The target is 6-carboxy-5,6,7,8-tetrahydropterin synthase from Pseudomonadota.

Target sequence: MGGSDDGFEFICTRRIEFDAAHRILNHESKCKMLHGHRYALEASFTAKKLDDLGRVIDFGTIREVLGSWVEEHLDHNTILSIKDKKLGGKISSETGQKIYYLKENPTAENIANHLLKEICPKLFAKKNVKCVAIKLYETPNCYVETK

Starting antibody Fv, numbered sequentially along each chain: VH: DVQLQESGPSLVKPSQTLSLTCSVTGDSMTPAVLSWIRKFPGNRLEYMGFVDLVEPPQYNPSLKSRISITRDTSKNQYYLDLNSVTTEDTATYYCANSMLKYWGQGTLVTVSA VL: DIVLTQSPATLSVTPGNSVSLSCRASQSISSNLHWYQQKSHESPRLLIKYASTLMSGIPSRFSGSGSGTDFTLSINSVETEDFGMYFCQQSFAYPRTFGGGTKLEIK

Predicted structure:
């Protein structure tokens, strides 16, 4: 029978690291202060069928597509809520750097969800793959995952 | 590997629009972010701006509203338009990926009456 | 715009000797400084990213150091293929900017 079950598809995952500063508005702790992390992002992909070489997608393609977007917009940059534009505006006026704004507080959960739901679908629309999970580490041992 | 190649006219008259194409070939990878850079006579490099798949393009303020960077994902092509050129726009024009790791070969454009 | 000042403008060296090239930023850019080599009739080649990270395929005789405003590219035991132009570039702020370059030439 030719009908395959999508539950048996292969998953391929690529790790990408970046450095970013952020803060969480209205937090009762040090997270209210601007601070930074060495983030690690693991993006997981599946496809309905393998490519001509038997792959879900080339790992190099994930690096060049998602990695280059992360390098331009997140890496060595500041991630703020759109409600935090006063701080973002001061940073931009003093340094010229572009701030990456999220609709929500830039928690690991919200950054990961943004990558999964908003960014990866657009980046990989032509690649015949789907990003099905994002793990985002704020420290080497602690991560959030969204599916 | 990604291969980038610039193409377009080598001579443009003052006040016209300079239009260049960056074609992506090779491993069928299309960079998410594509930048344009130019090198003037005398070895001065200028970052002109970029376009990507998700966010609006960003331009060097020195080029103001003269510059437009666009893309056609169906053709794996990126475009640079620079309006109202003068002889000061004579340069070798390059396209490059986000980290400026992969560069095209460059194309010399001369602006002359 | 962040100005990057490279010195010297020209550096003459006998192969086998070591050299250092300077790049100074007009404001702190943390480690957001990258080094490129450009030989005649070639496109720029990324040597070092983020001040000190050597790119794959670049000989280990190249190294980078610095943070803030003062950065150095070092070439230990210059070889004949190393002659050409060297540029620094910052990615800290928009617009990204390049230094004026250092020409490394045979003495």
């Amino acid at each position: 029978m030719g009908g395959s079950d999508d539950g048996f598809e292969f998953i391929c995952t690529r790790r990408i690291e970046f450095d970013a500063a952020h803060r969480i508005l209205n937090h009762e702790s040090k997270c209210k202060m601007l601070h930074g992390h060495r983030y690690a992002l693991e993006a997981s992909f599946t496809a309905k069928k393998l490519d001509d070489l038997g792959r879900v997608i080339d790992f190099g393609t994930i690096r060049e597509v998602l990695g280059s977007w992360v390098e331009e917009h997140l890496d060595h940059n500041t991630i703020l809520s759109i409600k935090d534009k006063k701080l973002g505006g001061k940073i931009s006026s003093e340094t010229g750097q572009k701030i990456y704004y999220l609709k929500e507080n830039p928690t690991a959960e919200n950054i990961a969800n943004h990558l999964l739901k908003e960014i990866c679908p657009k980046l990989f629309a032509k690649k015949n793959v789907k990003c099905v999970a994002i793990k985002l580490y704020e420290t080497p041992n602690c991560y959030v995952e969204t599916k | 590997d990604v291969q980038l190649q610039e193409s377009g006219p080598s001579l443009v008259k003052p006040s016209q629009t300079l239009s260049l194409t960056c074609s992506v070939t090779g491993d069928s990878m299309t960079p998410a972010v594509l930048s344009w850079i130019r090198k003037f006579p005398g070895n001065r490099l200028e970052y002109m701006g970029f376009v990507d798949l998700v966010e609006p393009p960003q331009y060097n303020p020195s080029l103001k509203s003269r510059i437009s960077i666009t893309r056609d994902t169906s053709k794996n092509q990126y475009y640079l338009d620079l309006n109202s050129v003068t002889t000061e726009d004579t340069a070798t024009y390059y396209c490059a990926n986000s980290m400026l790791k992969y560069w095209g070969q460059g194309t010399l454009v001369t602006v002359s009456a | 715009d962040i100005v990057l000042t490279q010195s010297p403008a020209t550096l003459s060296v006998t192969p086998g000797n070591s050299v250092s090239l300077s790049c100074r930023a007009s404001q702190s850019i943390s480690s957001n400084l990258h080094w490129y080599q450009q030989k005649s009739h070639e496109s720029p080649r990324l040597l070092i990213k983020y001040a000190s990270t050597l790119m794959s395929g670049i000989p280990s005789r190249f190294s980078g150091s610095g943070s803030g405003t003062d950065f150095t590219l070092s070439i230990n035991s210059v070889e004949t293929e190393d002659f050409g132009m060297y540029f620094c570039q910052q990615s800290f702020a928009y617009p990204r900017t390049f230094g004026g370059g250092t020409k490394l030439e045979i003495k």

All structures and binding outcomes here are computed rather than measured.

With light-chain Y50R+Y94W in place, predicted binding is weaker than for the template, the best design so far and at this point the starting Fv. Light-chain Arg50 forms a salt bridge with target Glu71 but gives up the tyrosine's contacts with target Asp75 and His76. Light-chain Trp94 keeps a backbone hydrogen bond to target Gly96 while losing target Glu72 and Lys98. The new charge pair apparently cannot offset these losses.

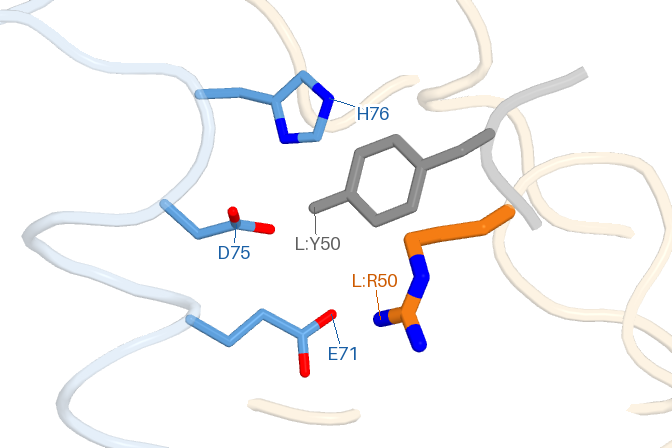
Light-chain Y50R with target Glu71, Asp75 and His76 (old side chain gray, new one orange, target residues blue). Dashes in these pictures mark polar contacts in a single prediction; the description keeps to bonds found in a majority of the models.

Heavy-chain E55F + light-chain Y50F makes the binder superior to the template in predicted binding. Heavy-chain Phe55 trades a hydrogen bond to target Tyr100 for packing against it, and still lies against target Trp69 and His73. This aromatic patch plausibly suits a ring better than a carboxylate. Light-chain Phe50 stays on target His76 without the hydrogen bond to target Asp75. Both edits enter the template.

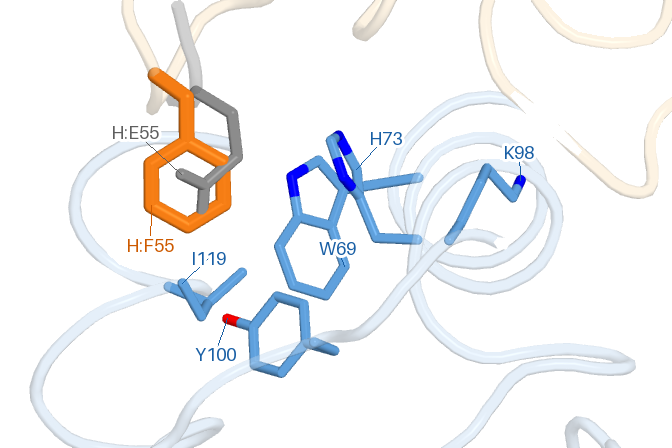
Heavy-chain E55F with target Trp69, His73, Lys98, Tyr100 and Ile119.

For heavy-chain L53I + light-chain F50Y+A93S, modelled target engagement is reduced. Heavy-chain Ile53 and light-chain Ser93 keep their respective partners, target Leu123 and Gly96, and light-chain Tyr50 regains the bond to target Asp75. The cost may lie nearby, where hydrogen bonds disappear between heavy-chain Asp52 and target Trp69, and between the backbones of light-chain Phe92 and target Lys98.

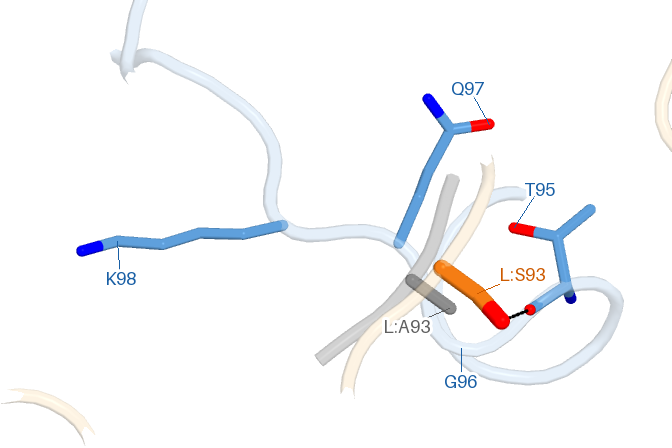
Light-chain A93S with target Thr95, Gly96, Gln97 and Lys98.

The predicted affinity of the heavy-chain M29L+S98Y + light-chain Y94F mutant sinks far below the template's. Heavy-chain Leu29 settles against target Thr61 and Glu64. Heavy-chain Tyr98 also reaches that glutamate but loses serine's hydrogen bond to the backbone of target Ser68, and may be too bulky so close to the helix. Light-chain Phe94, lacking a hydroxyl, loses target Glu72 and also leaves target Lys98.

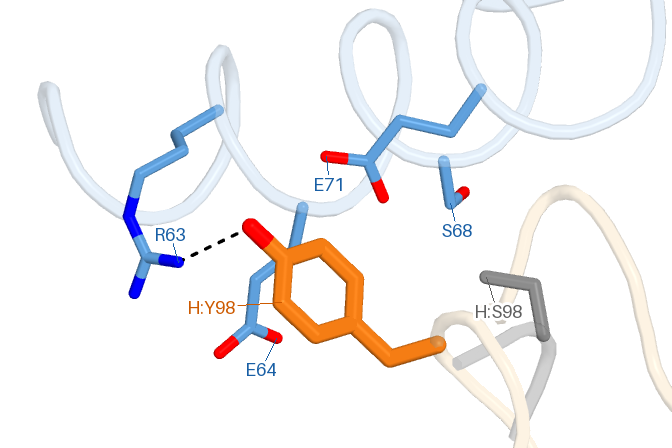
Heavy-chain S98Y with target Arg63, Glu64, Ser68 and Glu71, the old binder superimposed on the new pose.

The binder with light-chain F92Y+Y94P roughly matches the template in predicted binding. Light-chain Tyr92 still rests on target Thr95 and Gln97, without the backbone bond to target Lys98. Light-chain Pro94 keeps contact with that lysine but cannot bond to target Glu72. A new hydrogen bond from heavy-chain Gln58 to the lysine may compensate.

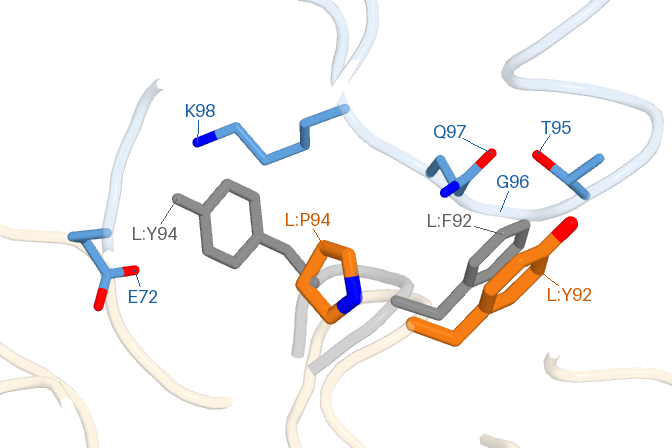
Light-chain F92Y+Y94P with target Glu72, Thr95, Gly96, Gln97 and Lys98.

If heavy-chain F50Y + light-chain K49N+F50L is made, the binder is expected to bind far worse. No reliable pose emerges, so new contacts cannot explain the drop. In the template, heavy-chain Phe50 lies against target Glu72 and His73, light-chain Phe50 meets target His76, and light-chain Lys49 has no consistent partner. Disturbing either ring could be responsible.

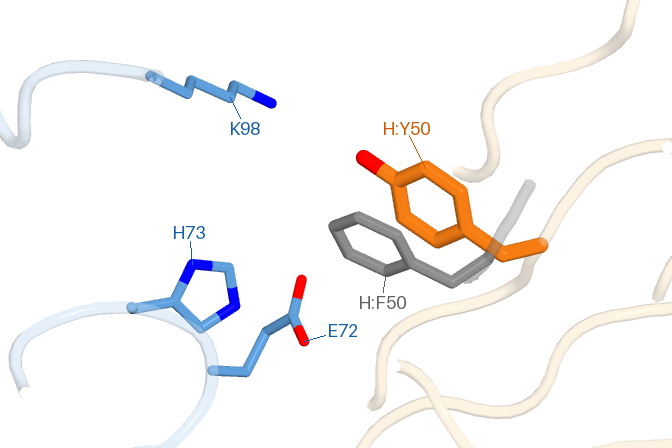
Heavy-chain F50Y with target Glu72, His73 and Lys98.

With heavy-chain F50N+Y102Q + light-chain Y94H, predicted binding is about the same as the template's. Neither new heavy-chain residue holds a steady contact, and light-chain His94 only grazes target Gly96. However, heavy-chain Lys101 gains a salt bridge to target Glu71, and the backbone of heavy-chain Met99 bonds to target Glu72. The heavy-chain Phe50 ring thus seems dispensable when other contacts form.

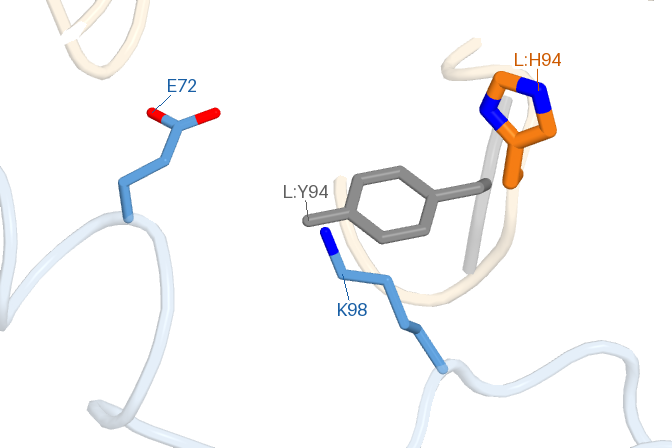
Light-chain Y94H with target Glu72 and Lys98.

Heavy-chain S98A + light-chain F50Y+Y94R leaves the binder on par with the template in the predictions. Heavy-chain Ala98 fits against target Ser68 without a hydrogen bond, and light-chain Tyr50 bonds to target Asp75. Light-chain Arg94 forms a salt bridge with target Glu72 but also sits near the positive target Lys98, so attraction and repulsion may partly cancel.

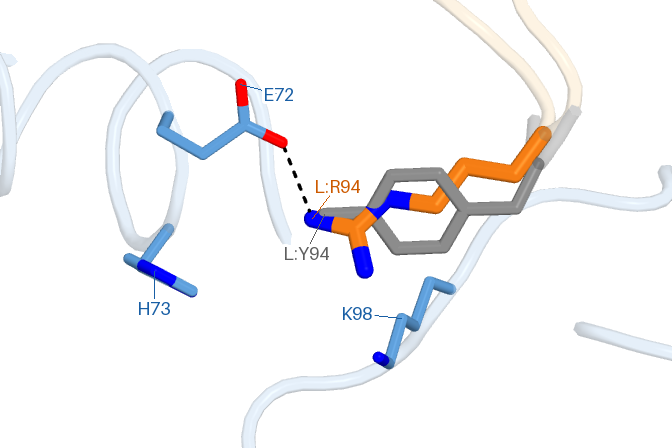
Light-chain Y94R with target Glu72, His73 and Lys98.

For heavy-chain M29G+S98A + light-chain R96K, modelled engagement improves. Light-chain Lys96 preserves the salt bridge to target Glu72 without arginine's closeness to target Lys98, which may ease repulsion. Heavy-chain Gly29 replaces a side chain that made little contact, and heavy-chain Ala98 stays against target Ser68. Target Glu72 gains a bond to the heavy-chain Met99 backbone but loses heavy-chain Phe50 and light-chain Tyr94. No edit can be credited alone, and all three join the template.

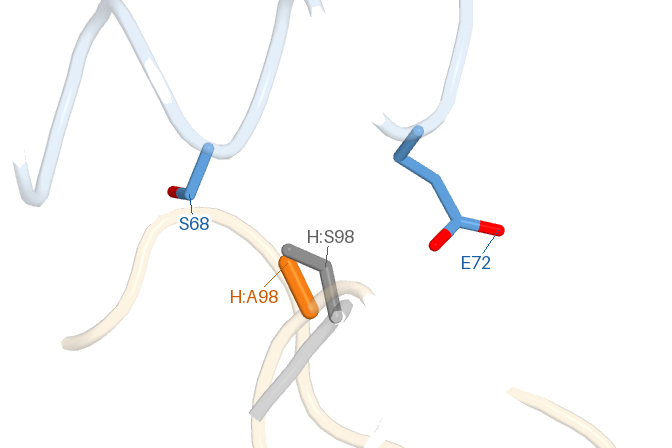
Heavy-chain S98A with target Ser68 and Glu72.

The computed affinity of the heavy-chain G29T+V33A + light-chain F50I mutant falls far below the template's. The model finds no dependable pose, leaving the cause open. The edits shrink heavy-chain Val33, which packed against target Glu72, remove the light-chain ring beside target Asp75 and His76, and put a branched residue where glycine may have let the heavy-chain loop bend.

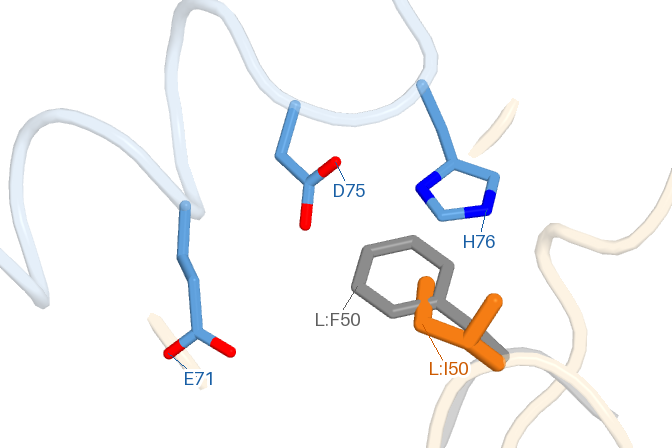
Light-chain F50I with target Glu71, Asp75 and His76, the mutant superimposed on the earlier design's pose.

The binder with heavy-chain T30P + light-chain S31N+Y94R is predicted to outbind the template. Where tyrosine now made only glancing contact, light-chain Arg94 engages both the carboxylate and backbone of target Glu72 and makes a backbone bond with target Gly96, though it lies near target Lys98. Heavy-chain Pro30 and light-chain Asn31 scarcely meet the target. Proline may instead shape its loop, since heavy-chain Ser28 and Gly29 gain hydrogen bonds to target Asp58 and Thr61, respectively. The earlier Y94R mutant only held level, so accompanying residues probably matter. All three edits carry forward.

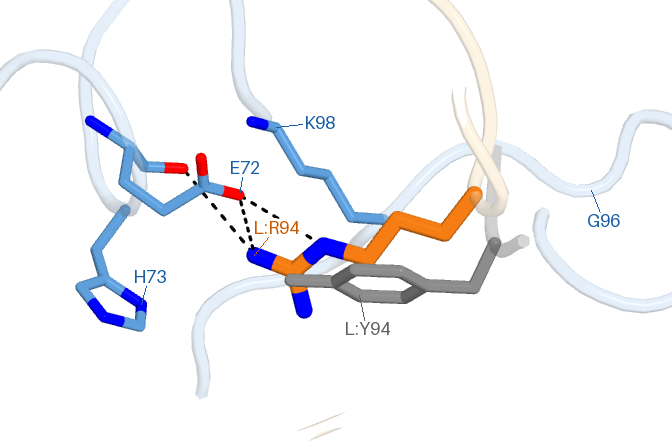
Light-chain Y94R with target Glu72, His73, Gly96 and Lys98.

If heavy-chain F55Q+M99N is made, the binder is expected to bind far worse. Heavy-chain Gln55 hydrogen-bonds to target Tyr100 and touches target His73 but leaves target Trp69, again suggesting that this patch prefers an aromatic partner. Heavy-chain Asn99 still contacts target Glu71, but the recently gained bonds to target Asp58 and Thr61 vanish, so the loss may be shared.

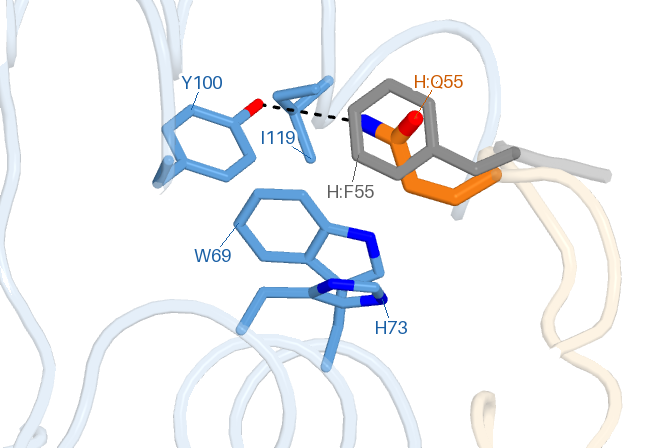
Heavy-chain F55Q with target Trp69, His73, Tyr100 and Ile119.

With heavy-chain L53Y + light-chain F50Y+R94G in place, predicted binding is weaker than the template's. Heavy-chain Tyr53 remains against target Leu123, and light-chain Tyr50 bonds to target Asp75 and His76. Light-chain Gly94, however, surrenders arginine's whole hold on target Glu72, a likely cost. The bond from heavy-chain Asp52 to target Trp69 also goes.

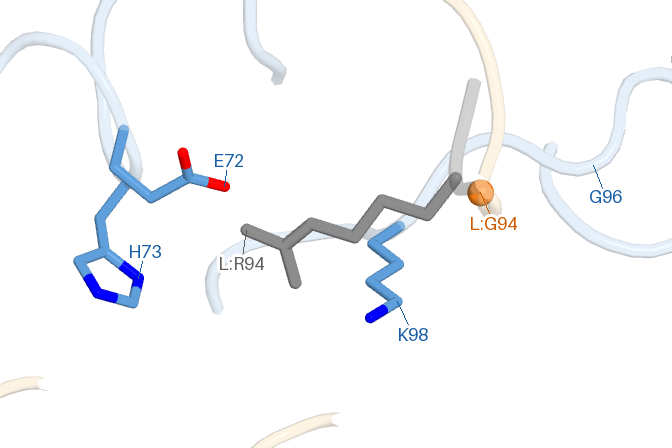
Light-chain R94G with target Glu72, His73, Gly96 and Lys98.

Heavy-chain D52F+L53R+N97D makes the binder far inferior to the template in predicted binding. Without a trustworthy pose, only the old contacts offer clues. Phenylalanine cannot make heavy-chain Asp52's hydrogen bonds to target Trp69 and His73, and heavy-chain Arg53 brings charge to a spot that faced the nonpolar target Leu123. Heavy-chain Asn97 had no stable contact.

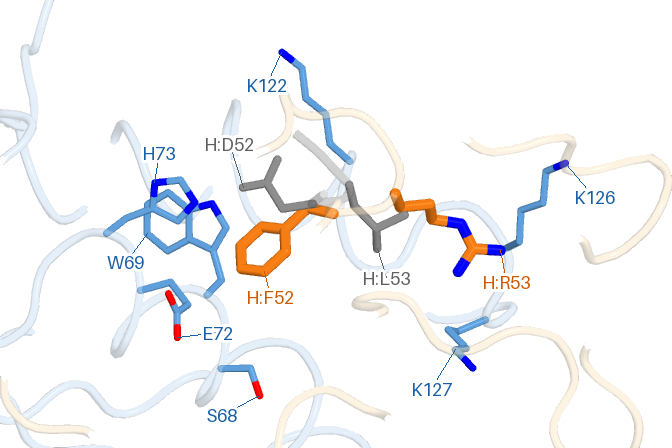
Heavy-chain D52F+L53R with target Ser68, Trp69, Glu72, His73, Lys122, Lys126 and Lys127.

The best design carries heavy-chain M29G+T30P+E55F+S98A and light-chain S31N+Y50F+Y94R+R96K. Its modelled interface is confident, and it is predicted to bind far better than the starting Fv.

Final sequence: VH: DVQLQESGPSLVKPSQTLSLTCSVTGDSGPPAVLSWIRKFPGNRLEYMGFVDLVFPPQYNPSLKSRISITRDTSKNQYYLDLNSVTTEDTATYYCANAMLKYWGQGTLVTVSA VL: DIVLTQSPATLSVTPGNSVSLSCRASQSISNNLHWYQQKSHESPRLLIKFASTLMSGIPSRFSGSGSGTDFTLSINSVETEDFGMYFCQQSFARPKTFGGGTKLEIK

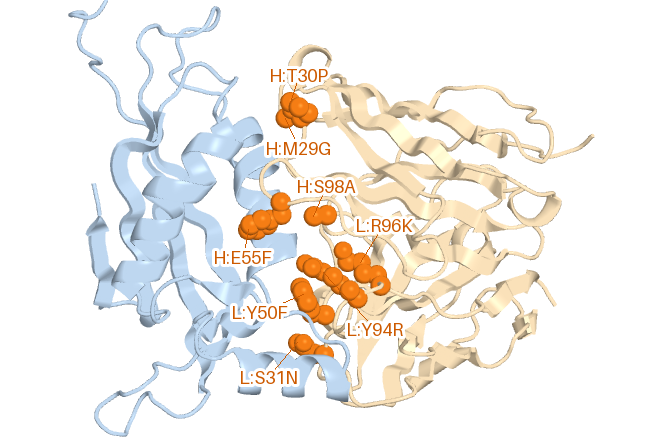
The whole final complex, with the target pale blue, the binder pale orange and side chains that differ from the start as orange spheres.

The predictions favor a binder that covers the target's aromatic and nonpolar patch while pairing positive charge with target Glu72, though every lesson comes from combined edits. On the heavy chain, that means Phe55 against target Trp69, His73 and Tyr100, Asp52 accepting hydrogen bonds from the first two, and nonpolar Leu53 and Val54 against target Leu123. Small heavy-chain residues look best at position 98, beside target Ser68, and at position 29, where glycine followed by proline accompanies bonds to target Asp58 and Thr61.

On the light chain, the predictions favor Arg94 and Lys96 at target Glu72, with the nearby target Lys98 a possible source of repulsion. They also favor a ring at light-chain position 50 against target His76. Phenylalanine serves well there, and no mutant restoring tyrosine comes out ahead despite its extra hydrogen bonding.

The changes to avoid, judging by the mutants that contain them, are polar residues at heavy-chain 55, bulk at heavy-chain 98, replacement of heavy-chain Asp52 or Leu53, aliphatic or charged residues at light-chain 50, and tryptophan, phenylalanine or glycine at light-chain 94.